Interviewer: The target is an AlpA family phage regulatory protein from Acinetobacter: MQQYYRMYDLATTAARSSRIYTTKDGKTRIIKGRPEHKGLLPMGESTIWEKVRSGEFPKPIRLSERVTVWRQEDIQNWIESKAKARN

The starting nanobody, numbered sequentially along its chain, is: EVQLLESGGGEVQPGGSLRLSCAASGFTFSIFVMSWYRQAPGKQREWVSTISFMGLWVYAESVKGRFTISRDNAKNTLYLQMSSLRAEDTAVYYCAADHMIDDDSHPDGKRDKAYWGQGTLVTVKP

Here is the predicted structure of the unmutated complex.
């Protein structure tokens, strides 16, 4: 059966500490940190999007305005093409 | 020094099974993409299967349903379980490690160099 992946499933993101910043109107905001997440690929979200834009990674499927996925088969085909080019 | 050492090759009858192993040392195995390739006499090297460091598998069409790739990160070992073997599977089988999925970064500071084992011979009798 066809498996689908979201960006969270594919991307690996580094751990990030919580940060505090001050807005221009003087209010304090907290950007919450997060632990490291290891996805299926050793690439971060911005790298995956850059490769999609440049044609170096399969384009996703938009299931709705807020849901974007990749077919597992498309990810597997991408891996296969890299392995075959390895020579 | 990086080393990949294949084992488990041998002679089998058609329909038989073998399990190949590839013992890895000299690098952080758990963050590498691992592959099997094979080369029959007089032919170009052919990709067989790949397993990513987080467990996504891909197989060449010619081996789908017959071969199973796996890895044991605690033992730094890659496996290839081969079943329903055919004469056309006769080849030297090579283990390879690299970061072919991520061209721009490499945890040990090296980019896009594959490491190869010495190969192990699988012979399926006609």
């Amino acid at each position: 059966m066809q498996q689908y992946y979201r960006m969270y499933d594919l991307a690996t993101t580094a751990a990030r500490s919580s940060r505090i910043y001050t807005t221009k109107d003087g209010k304090t905001r907290i950007i919450k940190g997060r632990p490291e997440h290891k996805g299926l690929l050793p690439m971060g979200e911005s790298t995956i999007w850059e490769k999609v834009r440049s044609g170096e990674f399969p384009k996703p499927i938009r299931l709705s305005e807020r849901v974007t996925v990749w077919r597992q088969e498309d990810i597997q085909n991408w891996i296969e093409s890299k392995a075959k080019a390895r020579n | 020094e990086v080393q990949l050492l294949e084992s488990g090759g041998g002679e089998v009858q058609p329909g038989g099974s073998l399990r190949l192993s590839c013992a890895a040392s000299g690098f952080t195995f758990s963050i590498f993409v691992m592959s099997w390739y094979r080369q029959a006499p007089g032919k170009q090297r052919e990709w067989v299967s790949t397993i990513s460091f987080m467990g996504l598998w891909v197989y060449a069409e010619s081996v789908k349903g017959r071969f199973t790739i796996s890895r044991d990160n605690a033992k730094n070992t890659l496996y290839l379980q081969m079943s329903s073997l055919r004469a056309e599977d006769t080849a030297v089988y090579y283990c390879a490690a690299d970061h072919m999925i991520d061209d721009d970064s490499h945890p040990d500071g090296k980019r896009d160099k594959a490491y190869w084992g010495q190969g192990t011979l699988v012979t399926v009798k006609p």

Designer: Every structure and outcome here is predicted, not measured.

Interviewer: What does A114F do to the nanobody's binding?

Designer: It enhances predicted binding and becomes the current lead. In the binder's CDR3, both alanine and phenylalanine rest against target Arg86, but the ring probably offers the arginine more surface. Binder Asp112 loses a backbone hydrogen bond to that arginine.

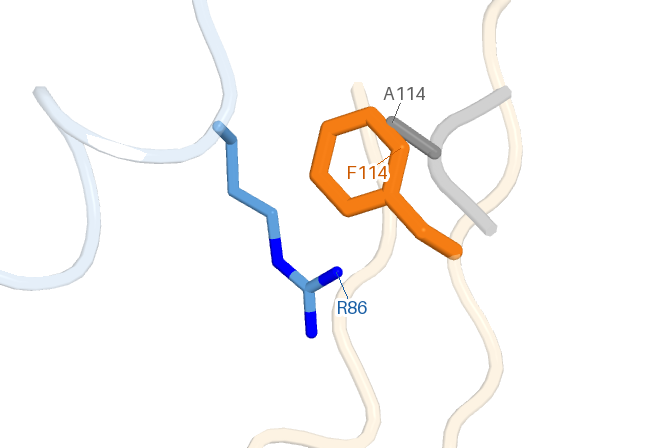
A114F, with the old side chain in gray, the new one in orange and target Arg86 in blue. Throughout, dashed lines are the polar contacts of just the one model drawn; the text follows the consensus of the predictions, so the two can differ.

Interviewer: Is F114Y a gain-of-affinity swap?

Designer: No, predicted affinity drops, so Phe114 stays. Tyrosine still meets target Arg86, but binder Asp112 loses a salt bridge to that residue, and binder Met100 loses contact with target Trp78. The added hydroxyl may unsettle the surrounding packing.

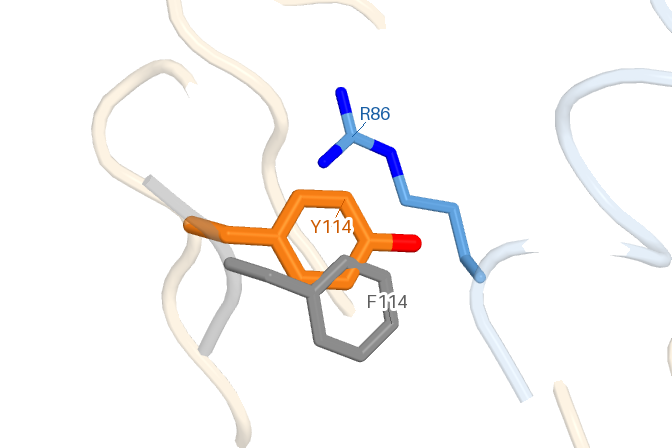
F114Y beside target Arg86.

Interviewer: How does I101F fare against the current lead?

Designer: About equally in the prediction, so it isn't kept. Either CDR3 side chain lies against target Pro42, and the larger ring finds no new partner.

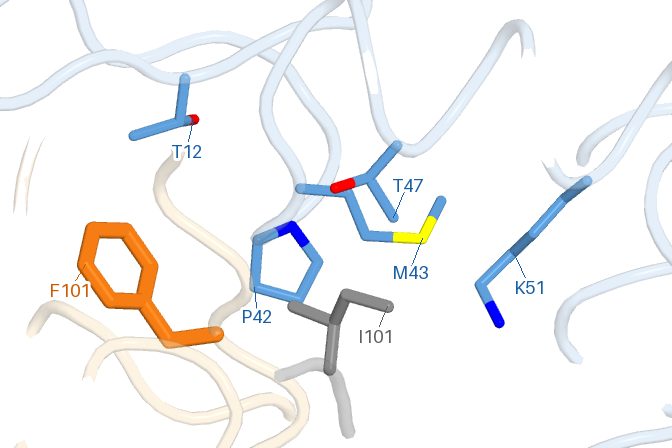
I101F with target Pro42, Met43 and nearby residues.

Interviewer: If the binder carried L56V and M100Y, would binding get stronger?

Designer: No, it is expected to weaken sharply, and both are dropped. In the lead, CDR2's Leu56 nestles among target Leu40, Gln72, Ile75, Gln76 and Ile79, while CDR3's Met100 touches target Trp78 and Lys82. The variant can't be placed reliably on the target, so its contacts are unknown, and neither swap can be blamed alone.

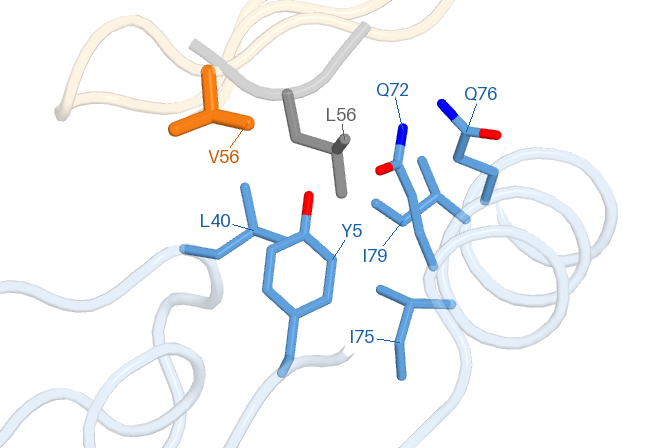
L56V with target Leu40, Gln72, Ile75, Gln76 and Ile79.

Interviewer: Assuming F53M were built, would it beat the current lead?

Designer: Most likely, by a large predicted margin, and it becomes the lead. CDR2's Phe53 touches target Lys38, Leu41 and Pro42, while methionine keeps just Leu41 and Pro42. A flexible nonpolar chain may fit this target loop more comfortably than a rigid ring.

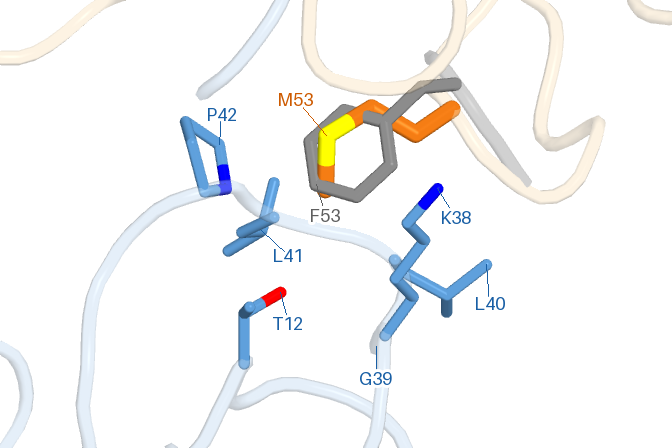
F53M beside the target loop from Lys38 to Pro42.

Interviewer: Can the variant with S35N and W57F out-bind the current lead?

Designer: No, the prediction is a tie, and neither is kept. Binder position 35 only grazes target Ala83 either way. Binder position 57 hydrogen-bonds to target Gln76 through its backbone, which may be why a different ring is tolerated.

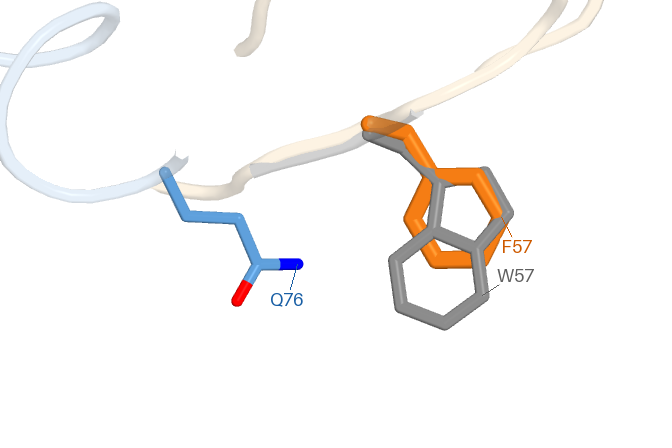
W57F beside target Gln76.

Interviewer: What does M54N do to binding?

Designer: It leaves predicted binding about unchanged, so Met54 stays. In CDR2, methionine leans on target Lys38, Gly39 and Leu40. Asparagine keeps the Leu40 contact and hydrogen-bonds to the backbone of the other two, while binder Trp116 loses touch with target Asn87. It looks like an even trade.

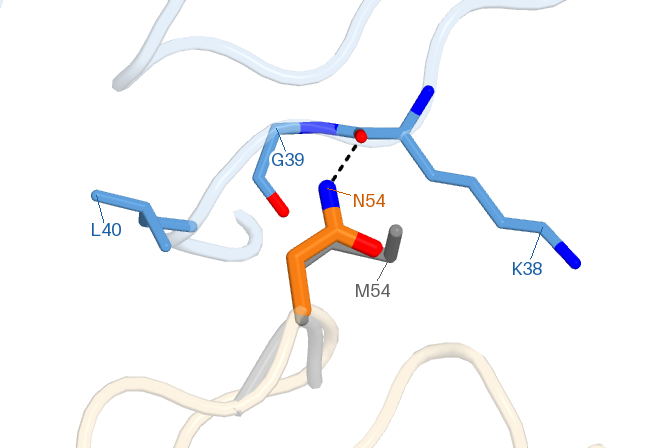
M54N with target Lys38, Gly39 and Leu40.

Interviewer: Does S35W raise affinity?

Designer: No, computed affinity is about the same, and Ser35 stays. In CDR1, tryptophan presses on target Ala83, which serine only brushes. Other contacts shift both ways and may cancel: binder Tyr37 trades packing on target Ala83 for Arg86, for example, and binder Asp112 loses its salt bridge to Arg86.

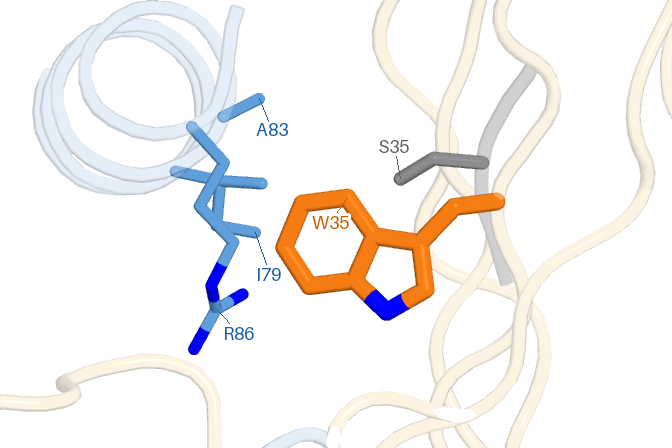
S35W with target Ile79, Ala83 and Arg86.

Interviewer: How does M53R compare with the current lead?

Designer: It is predicted to fare worse, so Met53 stays. Arginine hydrogen-bonds to target Thr12 and the Gly39 backbone, but gives up the packing on Leu41 and Pro42. Binder Ser52 and Met54 also lose contacts with that loop. The new polar bonds apparently don't repay the lost nonpolar fit.

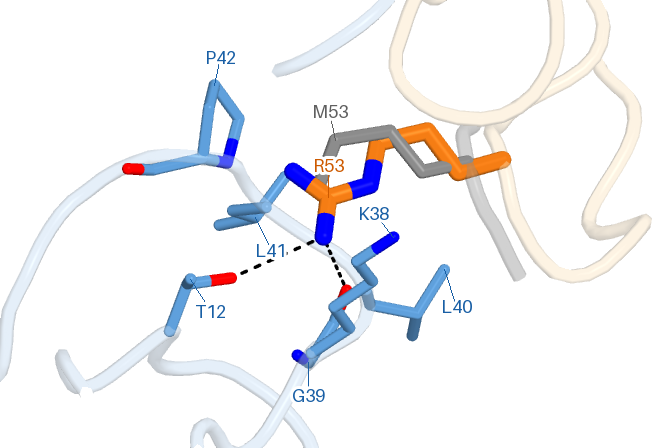
M53R with target Thr12, Gly39, Leu41 and Pro42.

Interviewer: Would H99N make binding stronger?

Designer: Yes, modelled binding strengthens, and the swap joins the lead. Both residues at this CDR3 position only skim target Pro42, so local contacts don't explain it. Elsewhere, the binder's framework Arg45 gains hydrogen bonds to target Asn87, so the effect may be indirect.

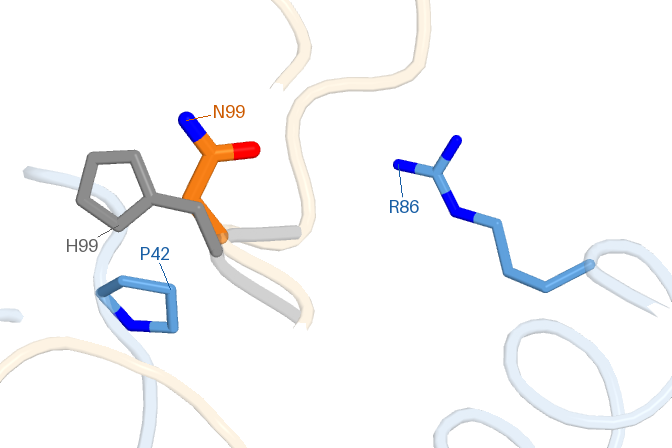
H99N with target Pro42 and Arg86.

Interviewer: Would a variant built with S35T and V58W beat the current lead?

Designer: Probably not; it is predicted to fall far short and is set aside. Binder position 35 loses its faint touch on target Ala83, while Trp58, like valine, meets target Gln76 and Ile79. Binder Arg45, Trp47 and Ser52 each lose a contact. The bulky tryptophan may push the target helix away, but the paired swaps leave the cause uncertain.

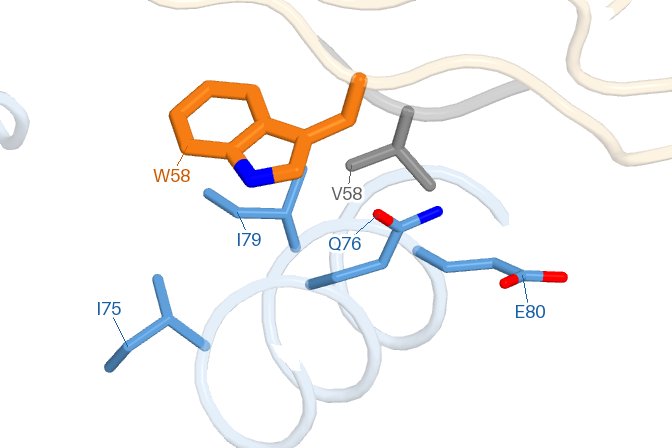
V58W with target Ile75, Gln76, Ile79 and Glu80.

Interviewer: Can D108G out-bind the current lead?

Designer: No, they tie in the prediction, so Asp108 stays. Glycine removes this CDR3 residue's hydrogen bond to target Thr47, and binder Asp98 stops packing against target Arg86. Neither contact seems essential.

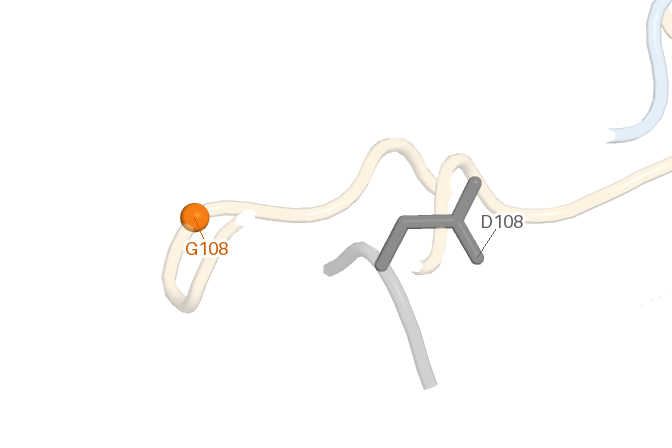
D108G, with the old binder laid onto the new pose and no target residue close enough to draw.

Interviewer: What effect does I101Y have?

Designer: Predicted binding is about unchanged, and Ile101 stays. Both residues use their backbone to hydrogen-bond to target Arg86. As with phenylalanine, a ring here seems to add nothing.

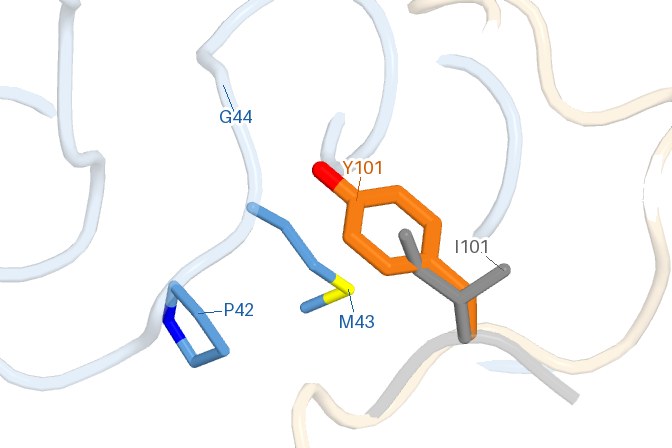
I101Y with target Pro42, Met43 and Gly44.

Interviewer: Do I31T and N99E together improve affinity?

Designer: No, computed affinity holds about level, and neither is kept. Binder position 31 still only grazes target Lys38, as position 99 does target Pro42. More distant changes may balance out: among them, binder Asp102 gains a hydrogen bond to target Lys51, and binder Arg45 loses one to target Asn87.

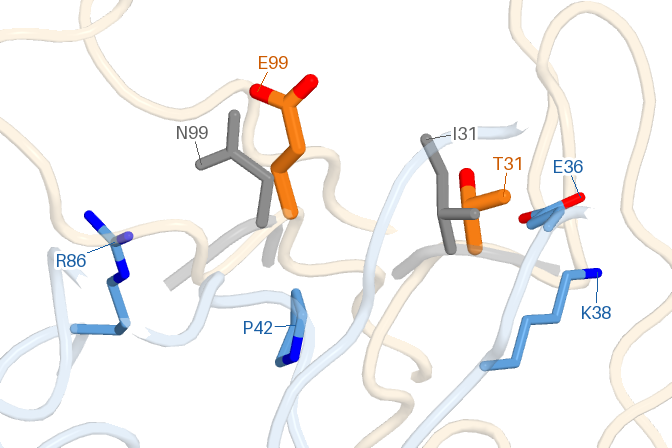
I31T and N99E with target Glu36, Lys38, Pro42 and Arg86.

Interviewer: How does I31L with S52A fare against the current lead?

Designer: It fares better in the prediction, and both carry forward. CDR1's Leu31 settles against target Lys38, which isoleucine hardly reaches. CDR2's Ala52 replaces serine's hydrogen bond to the target Leu40 backbone with packing on that residue. Binder Met53 gains packing and a backbone-to-backbone hydrogen bond there too, though binder Met54 leaves target Lys38. The loop may sit more snugly, but neither swap can take the credit alone.

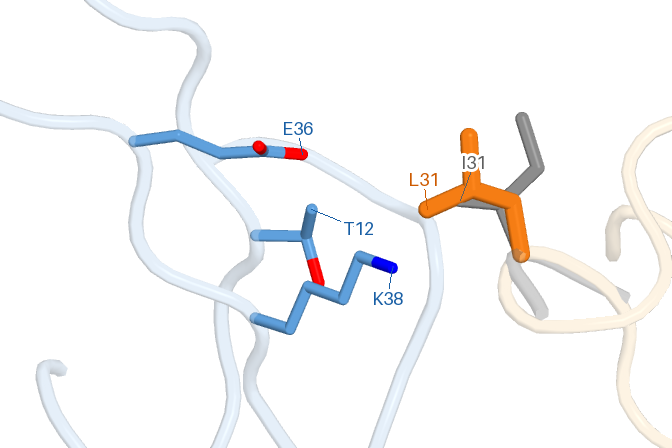
I31L with target Thr12, Glu36 and Lys38.

Interviewer: If the binder carried L56S, would it bind more tightly?

Designer: No, predicted binding weakens greatly, so Leu56 stays. Leucine reaches target Leu40, Gln72, Ile75 and Gln76, while serine touches only Leu40, and binder Val58 loses target Ile79. A small polar side chain probably leaves this space between loop and helix underfilled, which would also fit the result for the variant carrying the shorter valine.

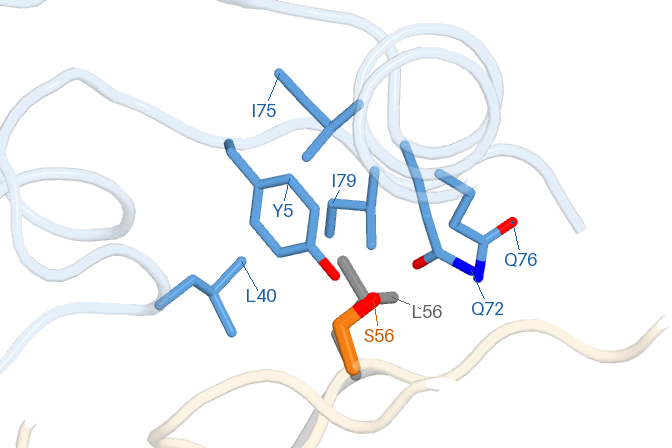
L56S with target Leu40, Gln72, Ile75, Gln76 and Ile79.

Interviewer: Which design ranks best overall?

Designer: The one carrying I31L, S52A, F53M, H99N and A114F. It is predicted to bind far better than the start, with a confidently modelled interface: EVQLLESGGGEVQPGGSLRLSCAASGFTFSLFVMSWYRQAPGKQREWVSTIAMMGLWVYAESVKGRFTISRDNAKNTLYLQMSSLRAEDTAVYYCAADNMIDDDSHPDGKRDKFYWGQGTLVTVKP

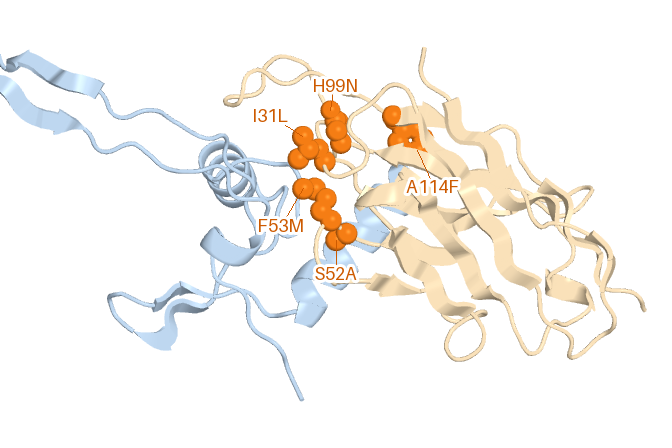
The final complex, with the target in pale blue, the binder in pale orange and side chains that differ from the start as orange spheres.

Interviewer: What does this target want from a binder?

Designer: The predictions favor well-fitted nonpolar side chains along the target's Lys38 to Pro42 loop: methionine at binder position 53, and Leu31 with Ala52 as a pair. Against the target helix, they favor binder Leu56 and Val58, with framework Tyr37 and Trp47 meeting it near target Ala83.

In CDR3, they favor Phe114 against target Arg86, which also forms salt bridges with binder Asp98 and Asp112. Binder Met100 lies against target Pro42, Trp78 and Lys82, and binder Asp102 pairs with target Lys51 and Lys82. Asparagine is preferred over histidine at binder position 99, for unclear reasons.

On the binder, they argue against serine at 56, arginine or phenylalanine at 53, tyrosine at 114, and the pairs L56V with M100Y and S35T with V58W. Rings at 35 or 101 bring no predicted gain, and extra hydrogen bonds at 53 or 54 don't help when they come at the cost of packing.